# A nanobody against a MazF toxin, swap by swap

The target was the toxin of an Actinomycetes MazEF toxin-antitoxin module, an endonuclease that degrades mRNA.

Target sequence: MSLRRGEVWTLHGYPLPVVVVSGGMYNDQPQPHSVLAMPVLTAESLEAWTVPLADGQYAVVDRIRPYPKEDFRQRQRQIDARALAEVDTLLFKILATN

Starting nanobody: QVQLQESGGGLVQAGGSLRLSCAASGITISIYSMAWYRQTPGKQRERIAIISSSGRIKYVDSVKGRFTISRDDAKNTMYLQMNSLIPEDTAVYYCNLLYLGFDDVREFWGRGTQVTVSS

Folding the sequences together gives this model.
């Protein structure tokens, strides 16, 4: 199973889809058996660090975490390059701005 | 099992008022951000009012001054008071609950209630 950065997937055992944000160098390692991803919401939050995606969806950037590759079920779509760049920018802001 | 039930919709004349309720079961609303959305056919849902878990309230400009969101945690219910209704307010109204914990994110939607405003 190939999991690529920017793909939105459903997961077994998790109520929300996630968007993969780790790159191929990380994702294609035999270990750990996980990728880094963010929950995808269909409602806007005032209190979360989100990036709007298409069709009224939002990536929750400050909830990035590993998800086991074995839980990934169905690929729904690829988010566009603009949304990915906004995710990167917000993530770097969260991590690196004092 | 979590359920959200909207009520209070219906047909009303322009200039009239309605109060929508969203009653929750299977969860306690006090830790959730809560919002009202509306949708007309062929368009995306629009968030029109939100009350965050920290008590912050926001409205879209088209309803500001006419609609009031509130919550009653003892009754596990959110409300939308809608005054000075106009035909453009005709839509299906949905309640939404959102919880953002550090390792748990949850989102719930109601089934919707129709509001129709006649001229």
């Amino acid at each position: 199973m190939s999991l690529r950065r920017g793909e939105v997937w459903t997961l077994h055992g998790y109520p929300l889809p996630v968007v993969v944000v780790s790159g191929g160098m990380y994702n294609d390692q035999p270990q750990p058996h996980s990728v880094l991803a963010m929950p995808v919401l269909t409602a806007e939050s005032l209190e979360a660090w989100t990036v709007p995606l298409a069709d009224g969806q939002y990536a929750v950037v400050d909830r990035i975490r590993p998800y086991p590759k074995e839980d990934f079920r169905q690929r729904q779509r690829q988010i566009d390059a603009r949304a990915l760049a906004e995710v990167d920018t917000l993530l770097f802001k969260i991590l690196a701005t004092n | 099992q979590v359920q959200l039930q909207e009520s209070g919709g219906g047909l009303v004349q322009a200039g009239g008022s309605l109060r929508l309720s969203c009653a929750a079961s299977g969860i306690t609303i006090s830790i959730y951000s809560m919002a009202w959305y509306r949708q007309t056919p062929g368009k995306q849902r629009e968030r029109i009012a939100i009350i965050s878990s920290s008590g912050r309230i926001k409205y879209v400009d088209s309803v500001k001054g006419r609609f009031t969101i509130s919550r009653d945690d003892a009754k596990n219910t959110m409300y939308l008071q809608m005054n000075s209704l106009i035909p453009e307010d005709t839509a299906v109204y949905y309640c939404n609950l959102l919880y953002l914990g550090f390792d748990d994110v949850r989102e719930f939607w109601g089934r919707g209630t129709q509001v129709t405003v006649s001229s």

The site centered on the target's loop from Thr42 to Glu47, with Leu16, Pro39, Leu41, Val60 and Arg63 nearby. All structures and binding effects described here were computed, and none was measured. Residues are numbered sequentially along each chain, without an antibody numbering scheme. Every swap was made in the nanobody, and each variant was built on the running best and compared with it.

## CDR3 and CDR2 along the target's loop

The first variant was L98Y + E107I, both in CDR3. Leu98 had rested against the target's Leu41 and Ser45, while Glu107 lay against Leu41 and hydrogen-bonded to the side chain and backbone of Thr42. In this variant, the predicted interaction was weakened. No reliable pose emerged. Tyrosine may have been too bulky, and isoleucine could not supply glutamate's hydrogen bonds, but the effects could not be separated.

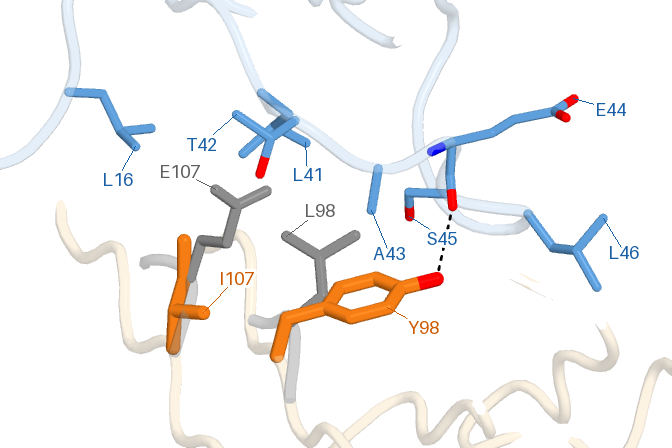
L98Y + E107I near the target's Leu41, Thr42 and Ser45, with old side chains gray, new ones orange and target residues blue. Each close-up shows one of several predicted models, with close polar atoms joined by dashes; some don't hold up in repeat predictions, and the text doesn't count them.

S54N changed a CDR2 serine that had no lasting contact with the target. It left the modelled binder about as sticky as before. Asn54 hydrogen-bonded to the target's Glu47, perhaps gaining little because an exposed bond competes with water.

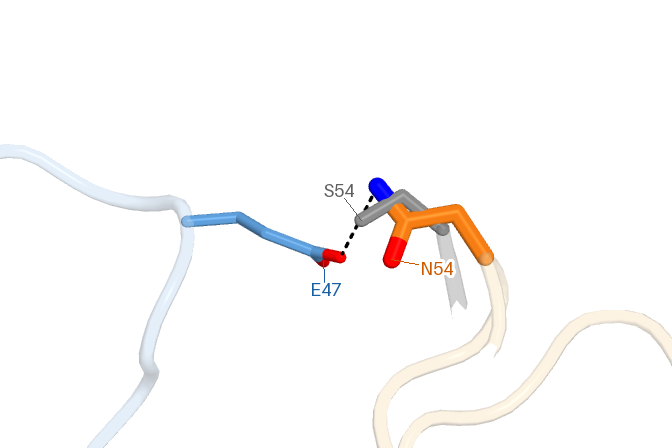
S54N beside the target's Glu47.

F102E replaced a CDR3 ring that only grazed the target's Arg63. The computed verdict was neutral. Glu102 also just brushed Arg63, apparently too peripheral to turn its opposite charge into a salt bridge.

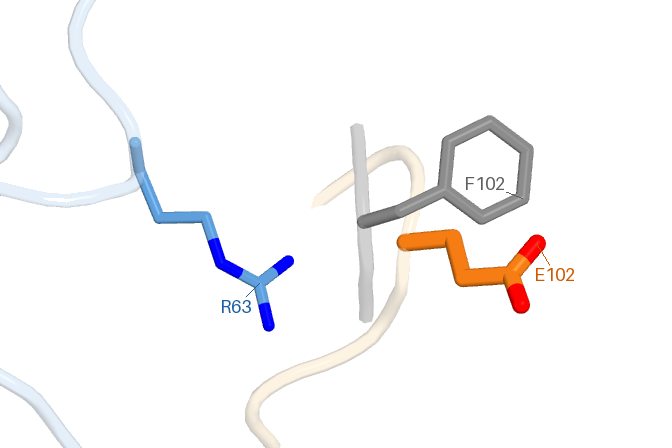
F102E beside the target's Arg63.

In S52T + S53Y + L98A, CDR2's Ser52 had skimmed the target's Glu47, Ser53 had no regular partner, and Leu98 had leaned on Leu41 and Ser45. Predicted binding worsened sharply, and the complex could not be placed with confidence. Lost packing at 98 and crowding in CDR2 were both plausible causes.

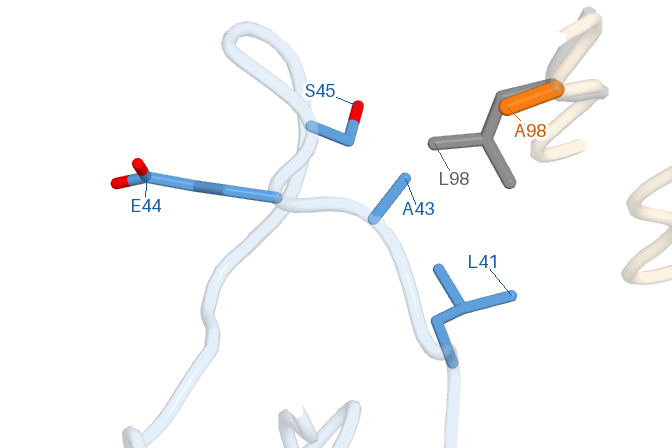
L98A with the target's Leu41, Ala43, Glu44 and Ser45.

F102Y + E107D altered the ring near the target's Arg63 and the glutamate bonded to Thr42. Contact with the target was expected to weaken, and the pose was uncertain. Aspartate kept the charge but may have been too short to reach Thr42, though the tyrosine could also have contributed.

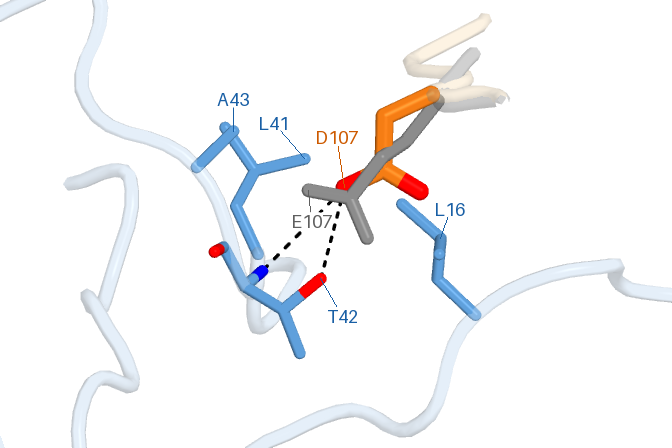
E107D with the target's Leu16, Leu41, Thr42 and Ala43.

K58D + E107H changed CDR2's Lys58, which lay against the target's Leu46, along with the same Thr42-bonded glutamate. The modelled grip loosened greatly, leaving no trustworthy pose. Histidine probably could not reproduce glutamate's bonds, but this variant alone could not rule out the charge reversal at 58.

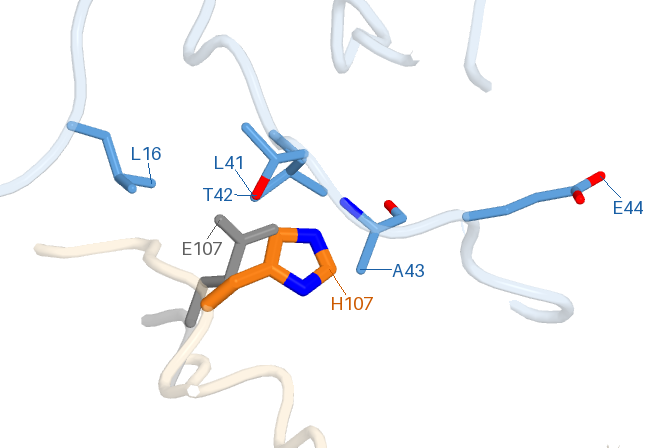
E107H, laid onto the earlier design's pose, near the target's Leu41, Thr42 and Ala43.

S52N + S54T + V105A combined swaps at two serines, at most lightly engaged, with one at CDR3's Val105, which nestled among the target's Leu16, Pro39, Leu41 and Arg63. The predicted interaction was preserved. Asn52 hydrogen-bonded to Glu47, Thr54 stayed free, and Ala105 merely brushed Pro15 and Leu16. The binder's Glu107 now reached Leu16, so gains may have offset the lost valine packing.

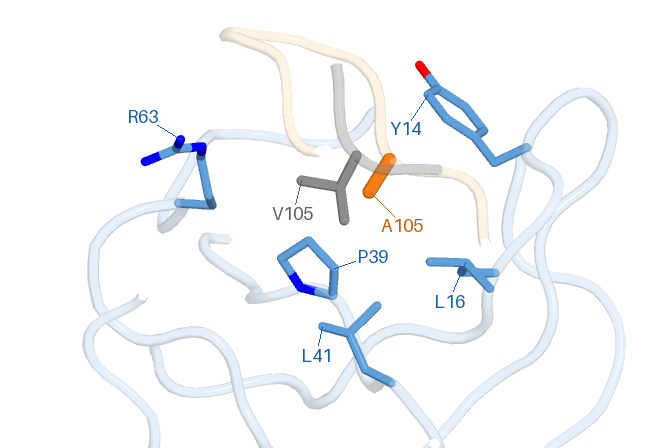
V105A among the target's Tyr14, Leu16, Pro39, Leu41 and Arg63.

L98S changed only the leucine that sat on the target's Leu41 and Ser45. It made the binder less sticky in the prediction, with no dependable pose. Together with the tyrosine and alanine variants, this suggested that the spot favored a medium-sized hydrophobic side chain.

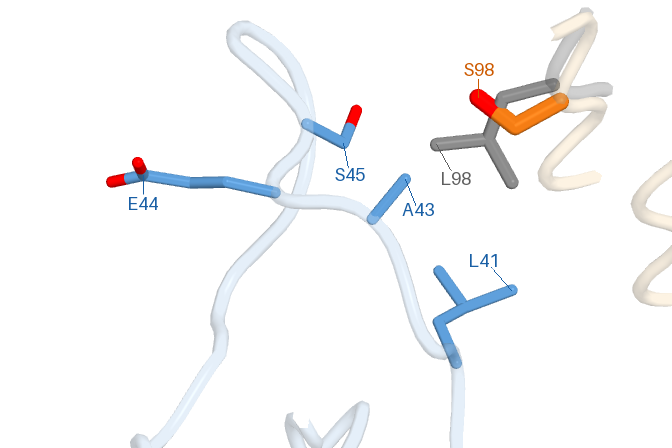
L98S with the target's Leu41, Ala43, Glu44 and Ser45.

## Around the target's Leu46 and Glu47

S33I + S53L replaced serines in CDR1 and CDR2, neither in steady contact with the target. The computed verdict was strongly unfavorable, and the pose was unresolved. No lost contact explained this, although larger greasy side chains may have crowded the target's acidic Glu47.

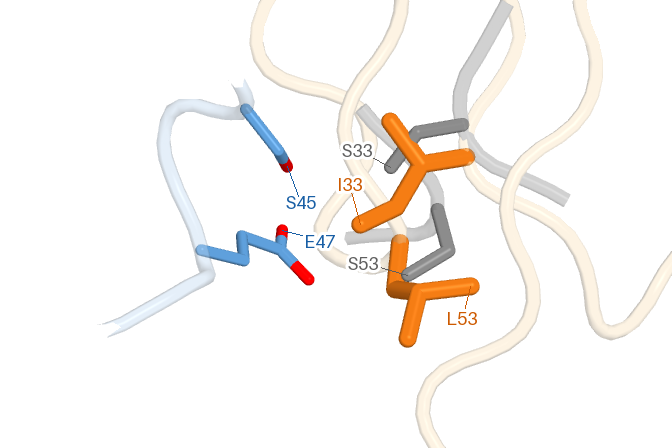
S33I + S53L near the target's Ser45 and Glu47.

K58D next appeared alone, removing the lysine that rested on the target's Leu46. Predicted binding held, although Asp58 hardly reached that leucine. This pointed to E107H as the likelier cause of the earlier pair's drop.

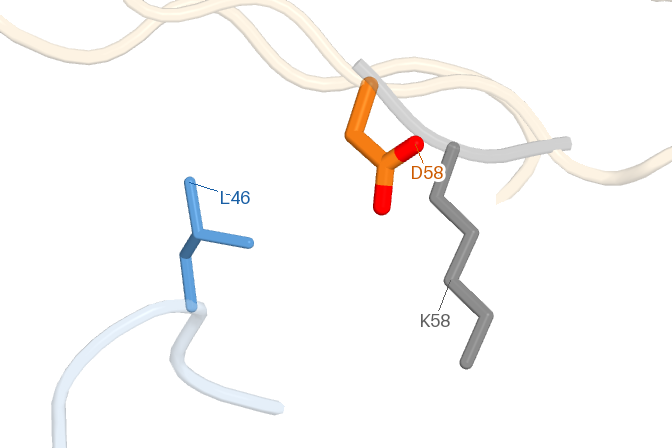
K58D beside the target's Leu46.

L100M changed a CDR3 leucine that touched the target's Ala48 and made a backbone hydrogen bond to Arg63. Contact was expected to persist at about the same strength. Met100 lay against Arg63 without that bond, and the binder's Arg56 left Leu46. The new packing may have roughly balanced the losses.

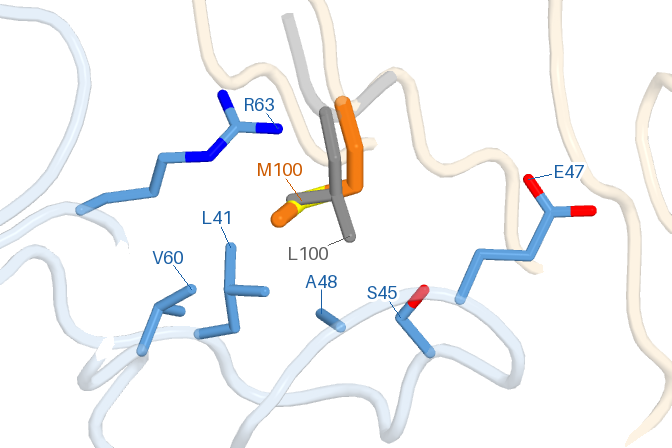
L100M near the target's Glu47, Ala48, Val60 and Arg63.

R56I replaced the CDR2 arginine lying on the target's Leu46. The modelled grip neither tightened nor loosened. Ile56 found no stable partner and the binder's Val105 slipped off Arg63, suggesting that neither contact was essential. The starting design was still the running best.

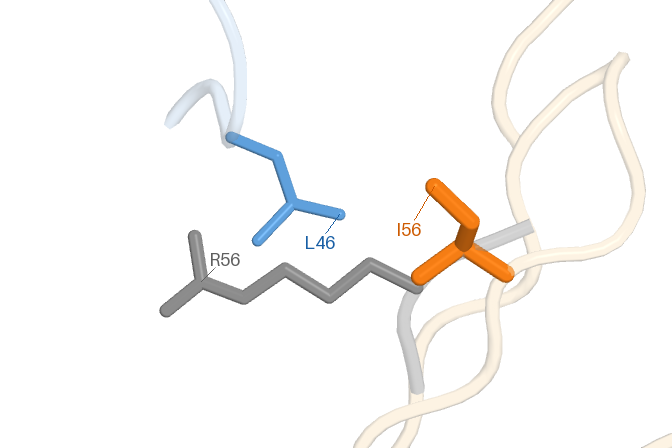
R56I beside the target's Leu46.

S52A + S53G trimmed the serine that skimmed the target's Glu47 and its unengaged neighbor. In this variant, the predicted interaction was strengthened, and it became the running best. Ala52 settled against Leu46 and Glu47, while the backbone of Gly53 hydrogen-bonded to Glu47. Smaller residues may have let CDR2 sit closer, though neither swap could be credited alone.

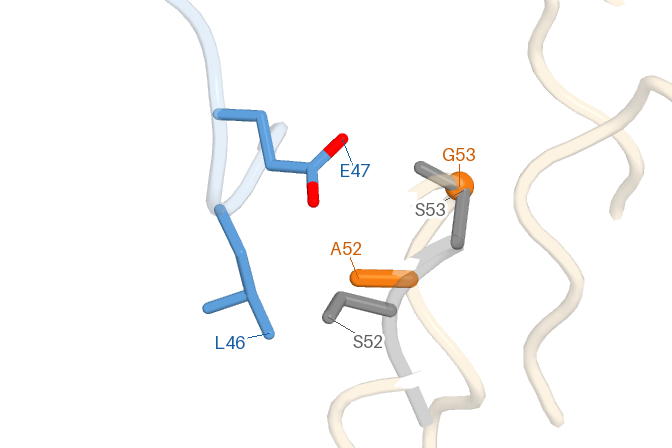
S52A + S53G against the target's Leu46 and Glu47.

## From the target's Thr42 to Arg63

F102W + E107R changed the ring grazing the target's Arg63 and the glutamate that now bonded to both Thr42 and the Ala43 backbone. The pair rendered the modelled binder far less sticky, with no credible pose. Arginine donates hydrogen bonds where glutamate accepts them, a likely mismatch here, although tryptophan's bulk could also have mattered.

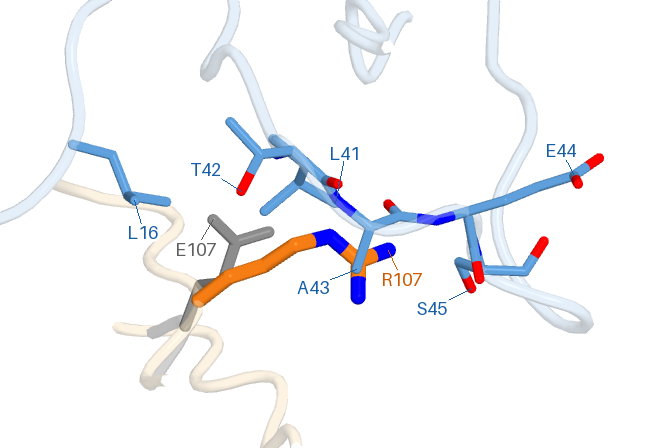
E107R, laid onto the earlier design's pose, near the target's Leu41, Thr42 and Ala43.

Then came S54D + N96I + L100I. In the running best, Ser54 hydrogen-bonded to the target's Glu47, CDR3's Asn96 grazed Ala43, and Leu100 touched Ala48 and bonded to Arg63 through its backbone. The computed verdict was favorable, and all three swaps were carried forward. Asp54 lost contact, Ile96 still only grazed Ala43, and Ile100 packed against Val60 and Arg63.

Elsewhere, the target's Glu44 gained a salt bridge from the binder's Lys58 and packing from Ile50, and the binder's Arg106 met Tyr14. Packing was lost between Ala52 and the target's Glu47, Val105 and Leu41, and Trp109 and Ala43. The interface seemed to have resettled, with no single swap shown to be responsible.

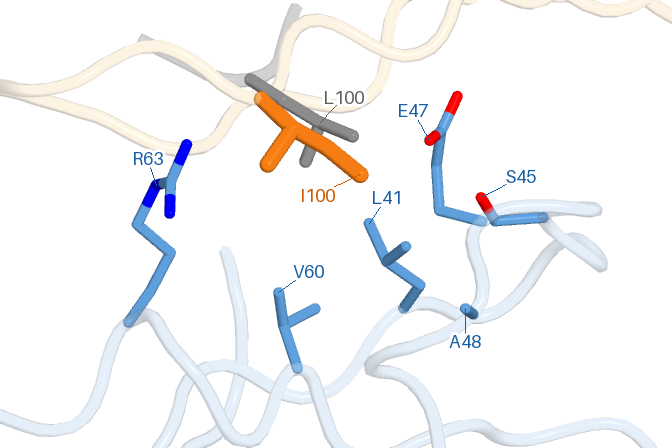
L100I near the target's Glu47, Ala48, Val60 and Arg63.

G53S restored the original serine in place of a glycine that by now had no steady contact. Predicted binding improved, giving a new running best. Ser53 hydrogen-bonded to the target's Glu47 through both backbone and side chain, and the binder's Val105 gained contact with Val60. The hydroxyl probably took over the role Ser54 had given up, an example of how a residue's value can depend on its neighbors.

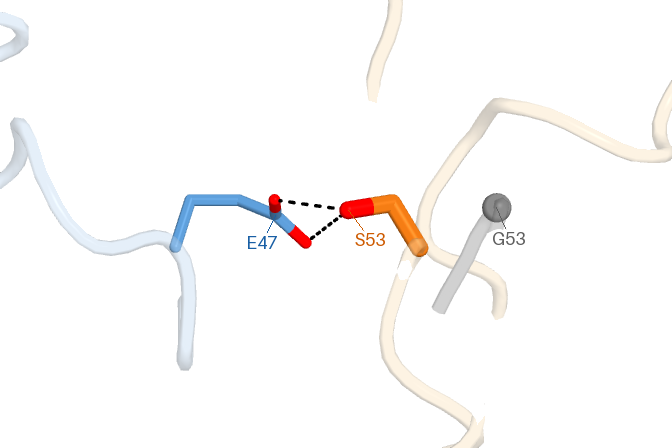
G53S beside the target's Glu47.

G101E added a side chain to the CDR3 glycine whose backbone hydrogen-bonded to the target's Arg63. Contact was expected to weaken, and the swap was not kept. The backbone bond survived, but no salt bridge appeared and the binder's Val105 lost Val60. The loop may have relied on glycine's flexibility.

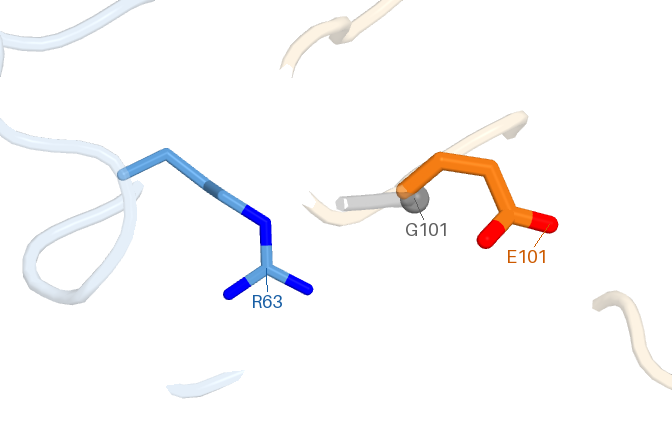
G101E beside the target's Arg63.

## The whole interface

The best design overall carried S52A + S54D + N96I + L100I, with position 53 back at serine. It had a confidently modelled interface and was predicted to bind far better than the start.

Final nanobody: QVQLQESGGGLVQAGGSLRLSCAASGITISIYSMAWYRQTPGKQRERIAIIASDGRIKYVDSVKGRFTISRDDAKNTMYLQMNSLIPEDTAVYYCILLYIGFDDVREFWGRGTQVTVSS

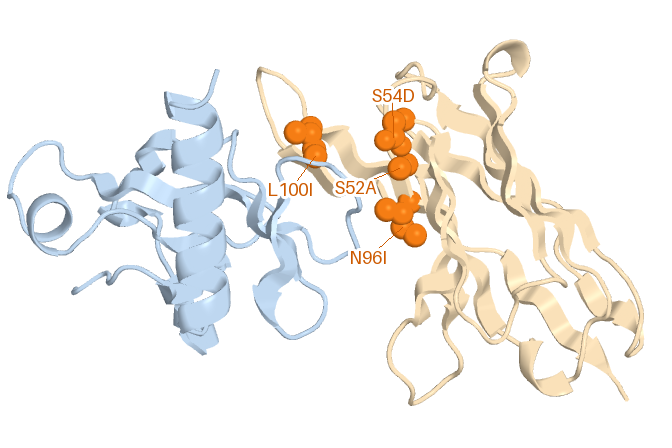
The final complex, with the target pale blue, the binder pale orange and side chains that differ from the start as orange spheres.

In CDR3, the predictions favored leucine at 98 against the target's Leu41 and Ser45, and glycine at 101 beside Arg63. They also favored a glutamate at 107 to bond with Thr42 and Ala43: every variant that replaced it fared worse, though each included another swap. Branched hydrophobic residues at 100 and 105 covered the target's Val60 and Arg63, although both positions tolerated some change.

In CDR2, the favored arrangement was a small Ala52 against the target's Leu46 and a Ser53 hydroxyl toward Glu47. The target's Glu44 was held by salt bridges from Lys58 and framework Arg47, plus a backbone bond from framework Tyr37. Positions 54, 56, 58 and 102 accepted single swaps in the starting design with little effect. The predictions argued against shrinking Leu98 or putting glutamate at 101 and, less directly, against replacing Glu107 or adding bulk at 33, 53 and 98.